# Side-chain swaps in a minibinder against nucleoside triphosphate pyrophosphatase

The target is a nucleoside triphosphate pyrophosphatase from Pseudomonadota.

Target sequence: MTATETPLSDASPSLILASGSRTRAKMLADAGLHVRVQPAAVDETPVKDGLLGEGAPPRDIADSLAELKARNISALYPEALVIGADQVLAVDGTVMSKSASRGDAAEQLASLAGRTHRLVSAVVLMRGYQVLWRFVDTATLAMRPLDASEIDTYLDRAGDAVLDSVGAYQLEGLGAQLFDRVSGDFFTILGLPLLPLLAQLRLMGVRVL

Starting binder sequence: MLIIVFFYYPDGEQKFLVVNVKNREEFEELVEFAERFARENGIMALVYPVSFYSPLEPRIFDFSQ

All structures and binding effects here come from computed models of the complex, not from measurement.

## The acidic patch

What is the expected binding outcome of the binder swap F52R?

Prediction: Probably improved binding. In a binder loop, F52 rests against target D60. Arginine keeps that contact and adds a salt bridge to target D63, which plausibly outweighs the nearby positive charge of target R134. This variant becomes the working design.

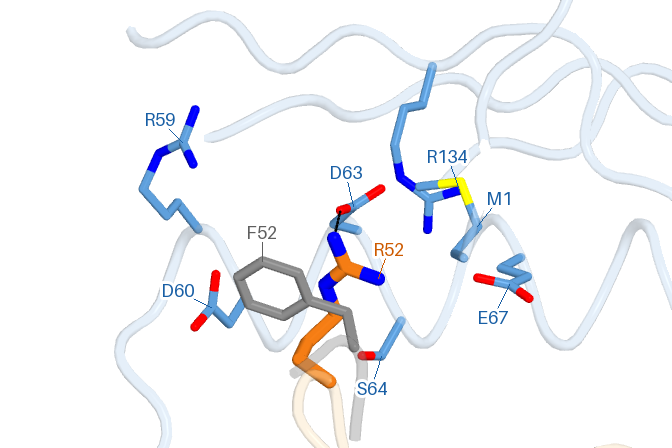
F52R near target D60, D63 and R134, with the old side chain gray, the new one orange and target residues blue. Only one of the repeated predictions is pictured each time, with dashes for its possible hydrogen bonds; some don't hold up in repeat predictions, and the text doesn't count them.

Is the Y48M+S51H+R52Q variant worse at binding than the working design?

Prediction: No, it is about equivalent. Binder positions 48 and 51 lose hydrogen bonds to target E67 and E54, respectively. Q52 replaces the salt bridge with hydrogen bonds to target D60, D63 and S64, so gains may offset losses. The swaps are not kept.

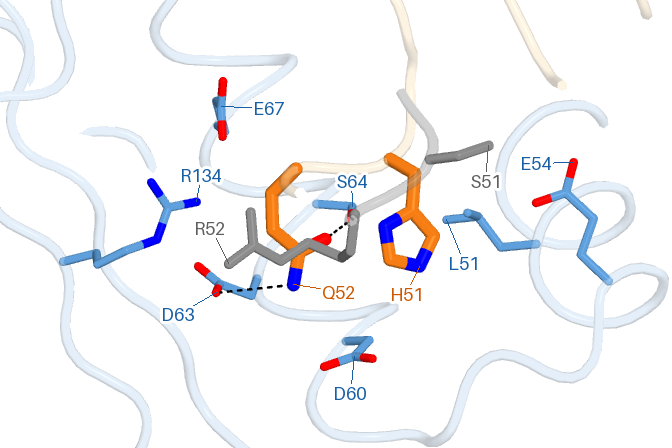
R52Q and S51H near target L51, E54, D60, D63 and S64.

## The first strand and the helical face

True or false: I4D+M44F would boost the binder's affinity.

Prediction: False; modelled affinity goes down. D4 still touches target L68 and forms a salt bridge with target R71, while binder position 44 shifts from target A75 to Y129. Placing a charge against leucine may cost more than the bridge returns, though neither swap is tested alone.

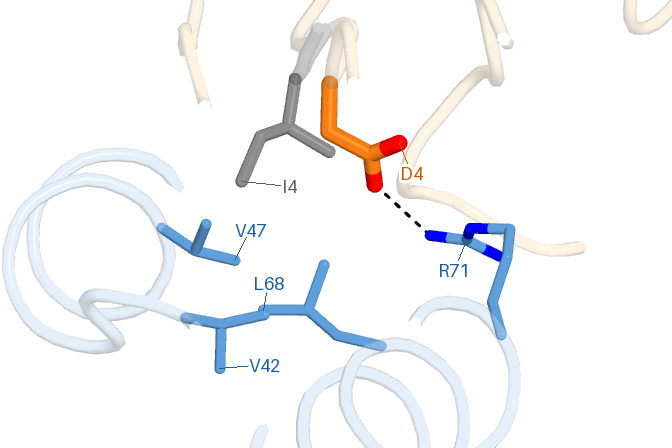
I4D among target V42, V47, L68 and R71.

Does M1A+I4W improve or worsen binding?

Prediction: It worsens it greatly. Binder M1 has only a glancing contact to lose. W4 reaches target V42 and V47 as well as L68, but binder L2 loses its hold on target V47, L51 and E54. The bulky ring may displace the start of the strand.

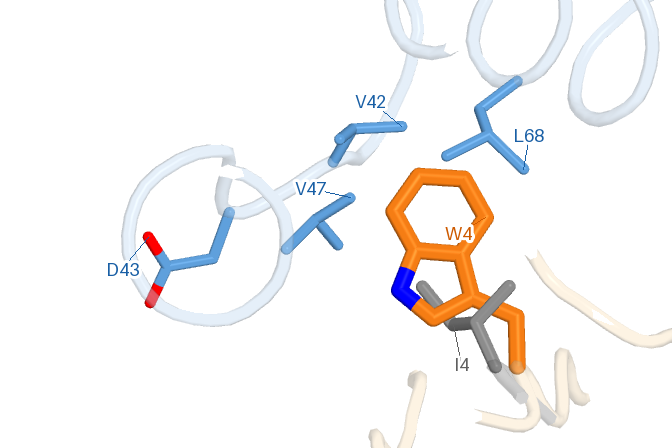
I4W among target V42, D43, V47 and L68.

What should happen to binding with Y8V+S51I?

Prediction: Probably a large decline. Binder Y8 hydrogen-bonds to target N72 and lies against A75 and L76, whereas valine only grazes A75. In the loop, I51 gives up serine's hydrogen bond to target E54. Both swaps remove polar contacts, and either could contribute.

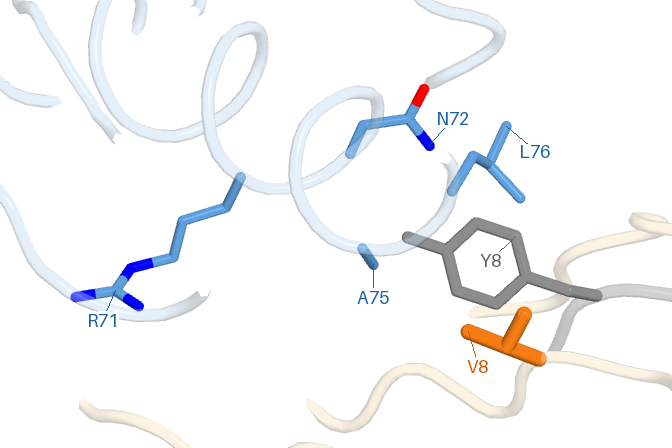
Y8V beside target N72, A75 and L76.

Does I4Y+Y8Q bind less well than the working design?

Prediction: Yes, far less well. Y4 gains hydrogen bonds to target N72 and the A41 backbone, but Q8 touches only target L76. Binder F6 also loses target V42 and L68, and binder Q14 its bond to N72. The new bonds apparently cannot replace that network.

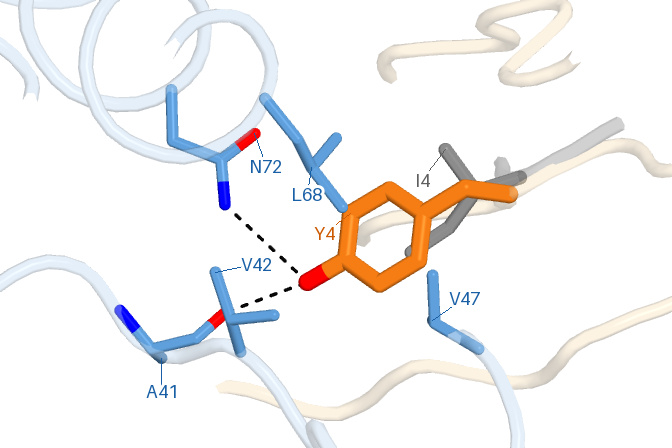
I4Y near target A41, L68 and N72.

## The loop and the flanking strands

True or false: L2F+L46A+R52L would raise affinity.

Prediction: False; computed affinity falls. F2 loses leucine's contacts with target V47 and L51, and A46 no longer reaches target R71. L52 sits against the acidic patch but cannot form a salt bridge. With losses at every changed site, no single swap takes the blame.

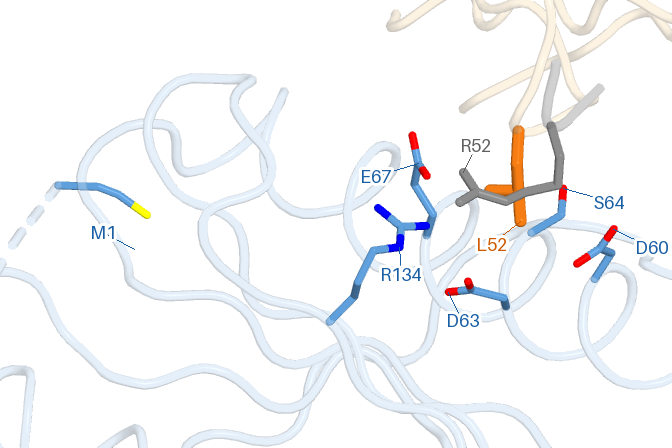
R52L beside target D60, D63 and S64.

Can you tell whether R52K improves or worsens binding?

Prediction: Neither; it looks neutral. Lysine forms salt bridges with target D60 and D63, while binder V50 loses a backbone hydrogen bond to target S64. Either positive side chain seems to suit this patch. The working design keeps R52.

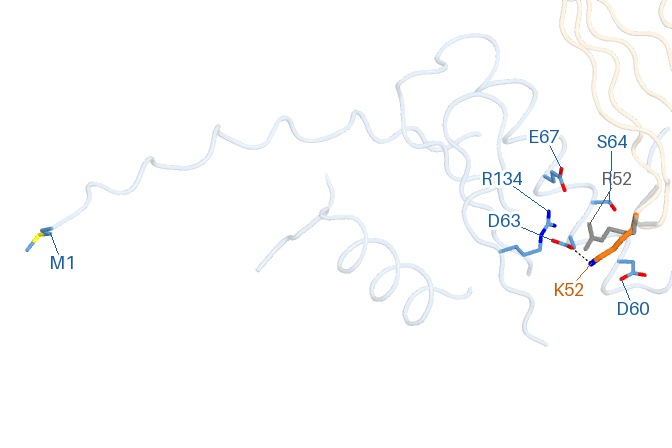
R52K near target D60, D63 and R134.

What is the expected outcome of F16R+L46R+V50H?

Prediction: Probably much weaker binding. In the working design, F16 touches target V42 and D43, L46 touches target R71, and V50 touches target L51. The variant cannot be placed reliably on the target, so there are no new contacts to explain the result.

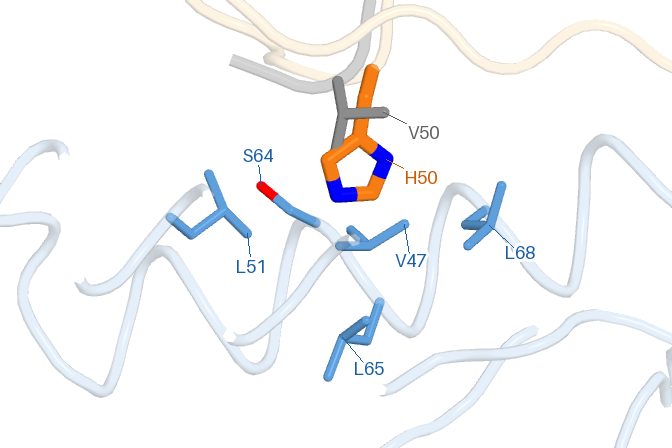
V50H with target V47, L51, S64 and L68.

Is F16I+L46F a poorer binder than the working design?

Prediction: No, it is roughly equal. On the second strand, I16 touches target A41 instead of V42 and D43. On the third, F46 loses the contact with target R71. The original contacts seem dispensable in this combination, but the swaps are not adopted.

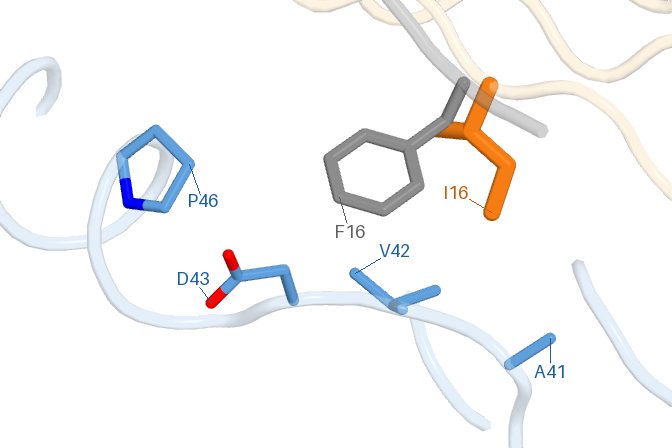
F16I near target A41, V42 and D43.

True or false: M1Y+M44A would strengthen binding.

Prediction: False; expected affinity drops sharply. Binder position 1 only brushes target E54 with either side chain, while A44 loses methionine's contact with target A75. A gap there may matter, although so small a change in contacts does not fully explain the drop.

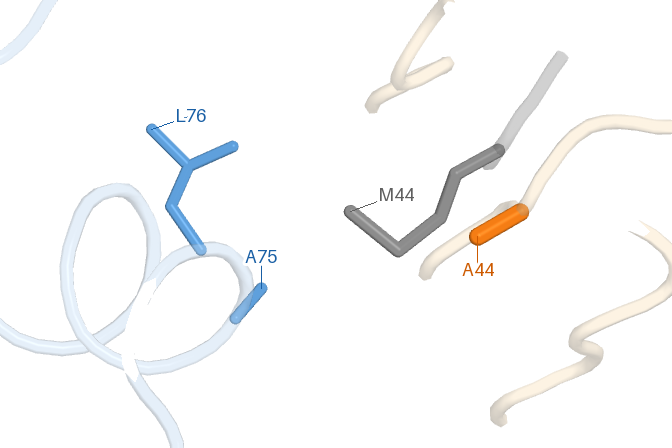
M44A beside target A75 and L76.

Does F16Q+M44K help or hinder binding?

Prediction: Neither; it comes out about level. Q16 stays against target V42 and hydrogen-bonds to the backbone of A41 and D43. K44 exchanges packing on target A75 for a bond to its backbone. Polar contacts apparently can stand in for nonpolar ones here. The working design is unchanged.

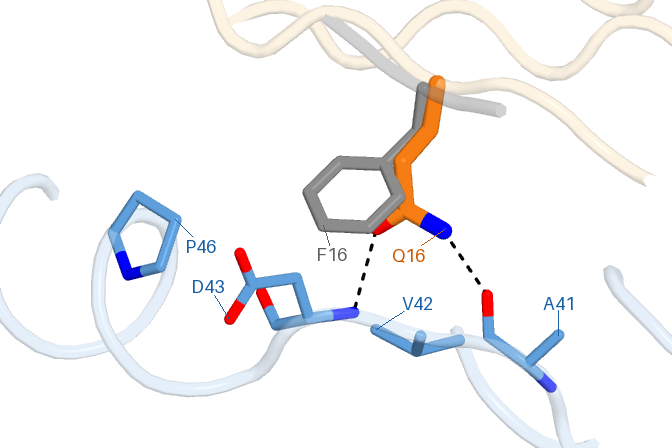
F16Q beside target A41, V42 and D43.

How is binding expected to respond to V18I+M44I+V50L?

Prediction: It probably weakens. I18 and L50 both reach target V47, but binder L2 loses V47 and L51 on that helix, and I44 scarcely meets target A75. The larger side chains may crowd out L2, and branched isoleucine may lack methionine's reach.

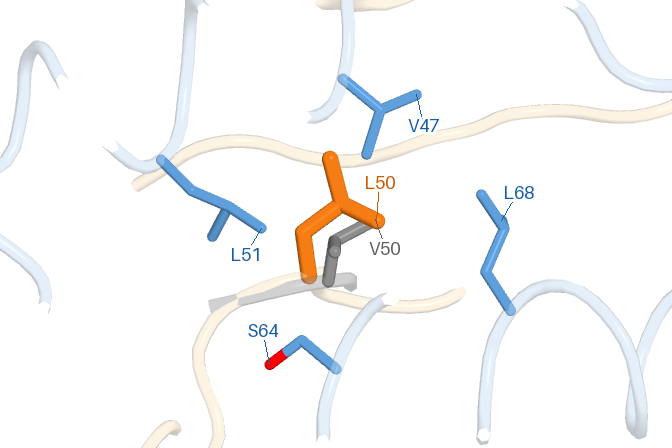
V50L among target V47, L51 and S64.

Is the F16L variant worse at binding than the working design?

Prediction: No, it is comparable. Leucine only skims target D43, where phenylalanine lies against both V42 and D43. Binder Y48 also loses contact with target E67. This lone swap suggests that position 16 needs no aromatic ring, but it is not carried forward.

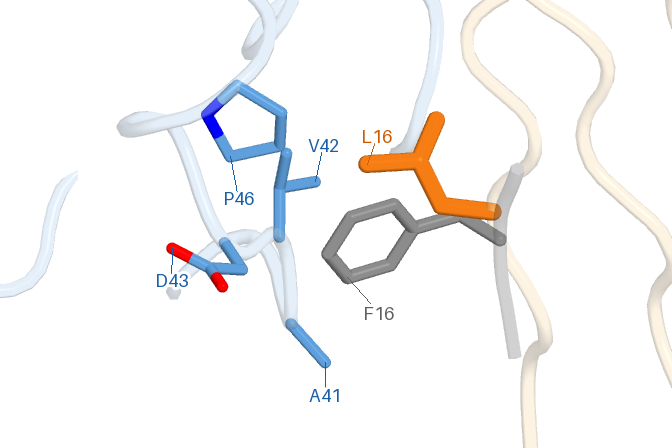
F16L near target V42, D43 and P46.

## Across the sheet and its edges

True or false: I4V+F16Q would increase affinity for the target.

Prediction: True, modelled affinity goes up. V4 keeps the contact with target L68 using a smaller side chain. Q16 gives up target V42 but hydrogen-bonds to the D43 backbone. An easier fit and a polar partner for that loop may both help, though neither swap is isolated. Both join R52 in the working design.

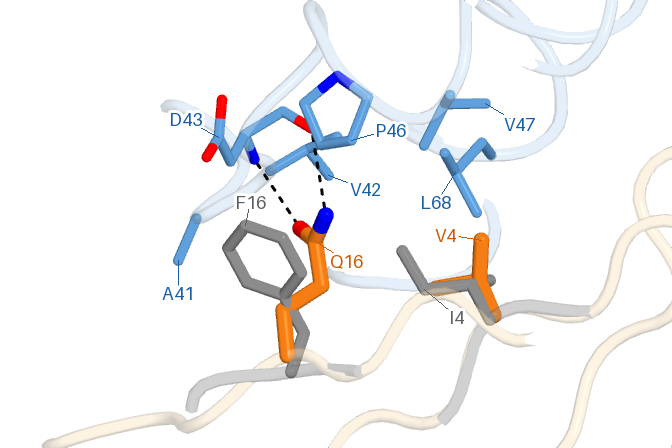
F16Q and I4V near target V42, D43, V47 and L68.

Would F6N+R52D improve or worsen binding?

Prediction: It worsens it. Binder F6 nestles among target V42, L68 and N72, while asparagine makes only faint contacts. D52 gains a salt bridge to target R134 but now faces target D63 with a like charge. Lost packing and repulsion are both plausible causes.

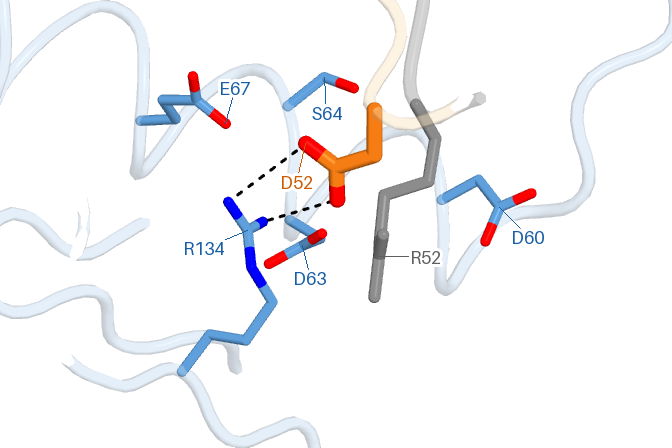
R52D near target D60, D63 and R134.

What binding outcome is expected from L2S+Q16F?

Prediction: Probably diminished binding. S2 adds a side-chain hydrogen bond to target E54 but abandons leucine's packing on target V47, G50 and L51. Restoring F16 removes the bond to the target's D43 backbone. Either loss could account for the decline.

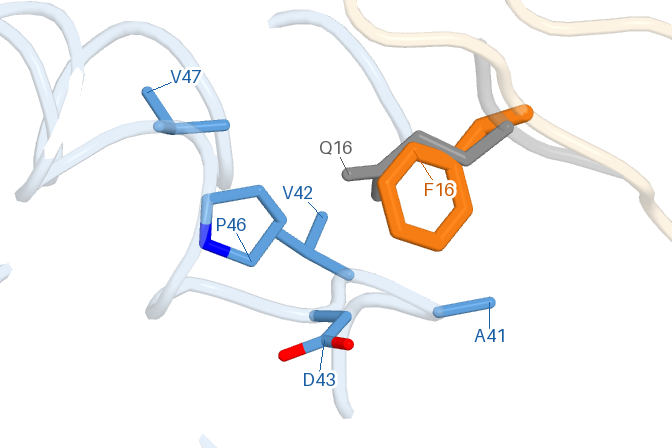
Q16F beside target V42, D43 and P46.

Is Y48S+P58L+I60V worse at binding than the working design?

Prediction: No, it is better. S48 trades tyrosine's contacts with target E67, L68 and R71 for a hydrogen bond to R71. Where binder P58 hardly reaches R71, L58 lies against it and target Y129. V60 retains its contact with Y129, and binder L46 gains one. Closer packing around these target residues may explain the gain, which belongs to the swaps as a group. All three are kept.

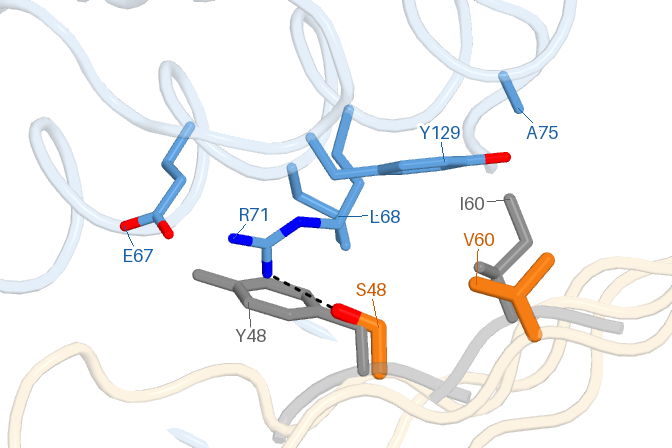
Y48S and I60V near target E67, R71 and Y129.

## The whole interface

The best design carries I4V+F16Q+Y48S+F52R+P58L+I60V and is predicted to bind far better than the start.

Final binder sequence: MLIVVFFYYPDGEQKQLVVNVKNREEFEELVEFAERFARENGIMALVSPVSRYSPLELRVFDFSQ

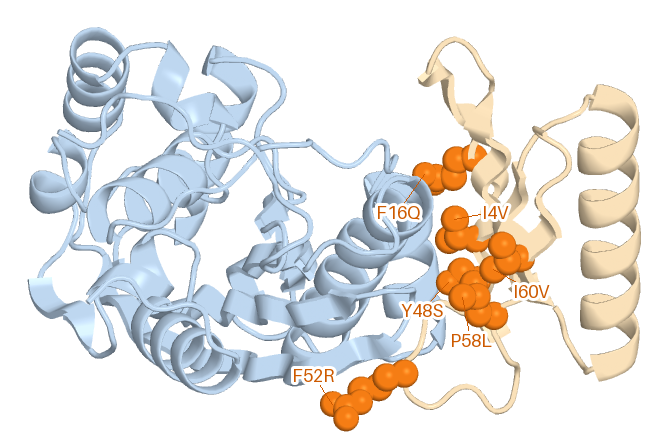
The final complex, with the target pale blue, the binder pale orange and side chains that differ from the start as orange spheres.

The predictions favor a largely nonpolar first strand: L2 against target V47 and L51, a compact V4 against target L68, and F6 among target V42, L68 and N72. Binder Y8 adds both packing and hydrogen bonds around target N72. Most of this evidence comes from combined swaps, so individual roles are inferred.

Elsewhere, they favor arginine or lysine at binder position 52, facing target D60 and D63, and a long, flexible side chain at 44 that reaches target A75. Binder position 16 is tolerant, with glutamine offering a hydrogen bond to the target backbone. A small polar S48 together with nonpolar L58 and V60 suits the surface around target R71 and Y129.

They disfavor variants with a bulky or acidic residue at binder position 4, shortened side chains at 2, 6, 8 or 44, larger ones at 50, or a negative charge at 52. Above all, they argue against adding a contact at the cost of its neighbors' packing.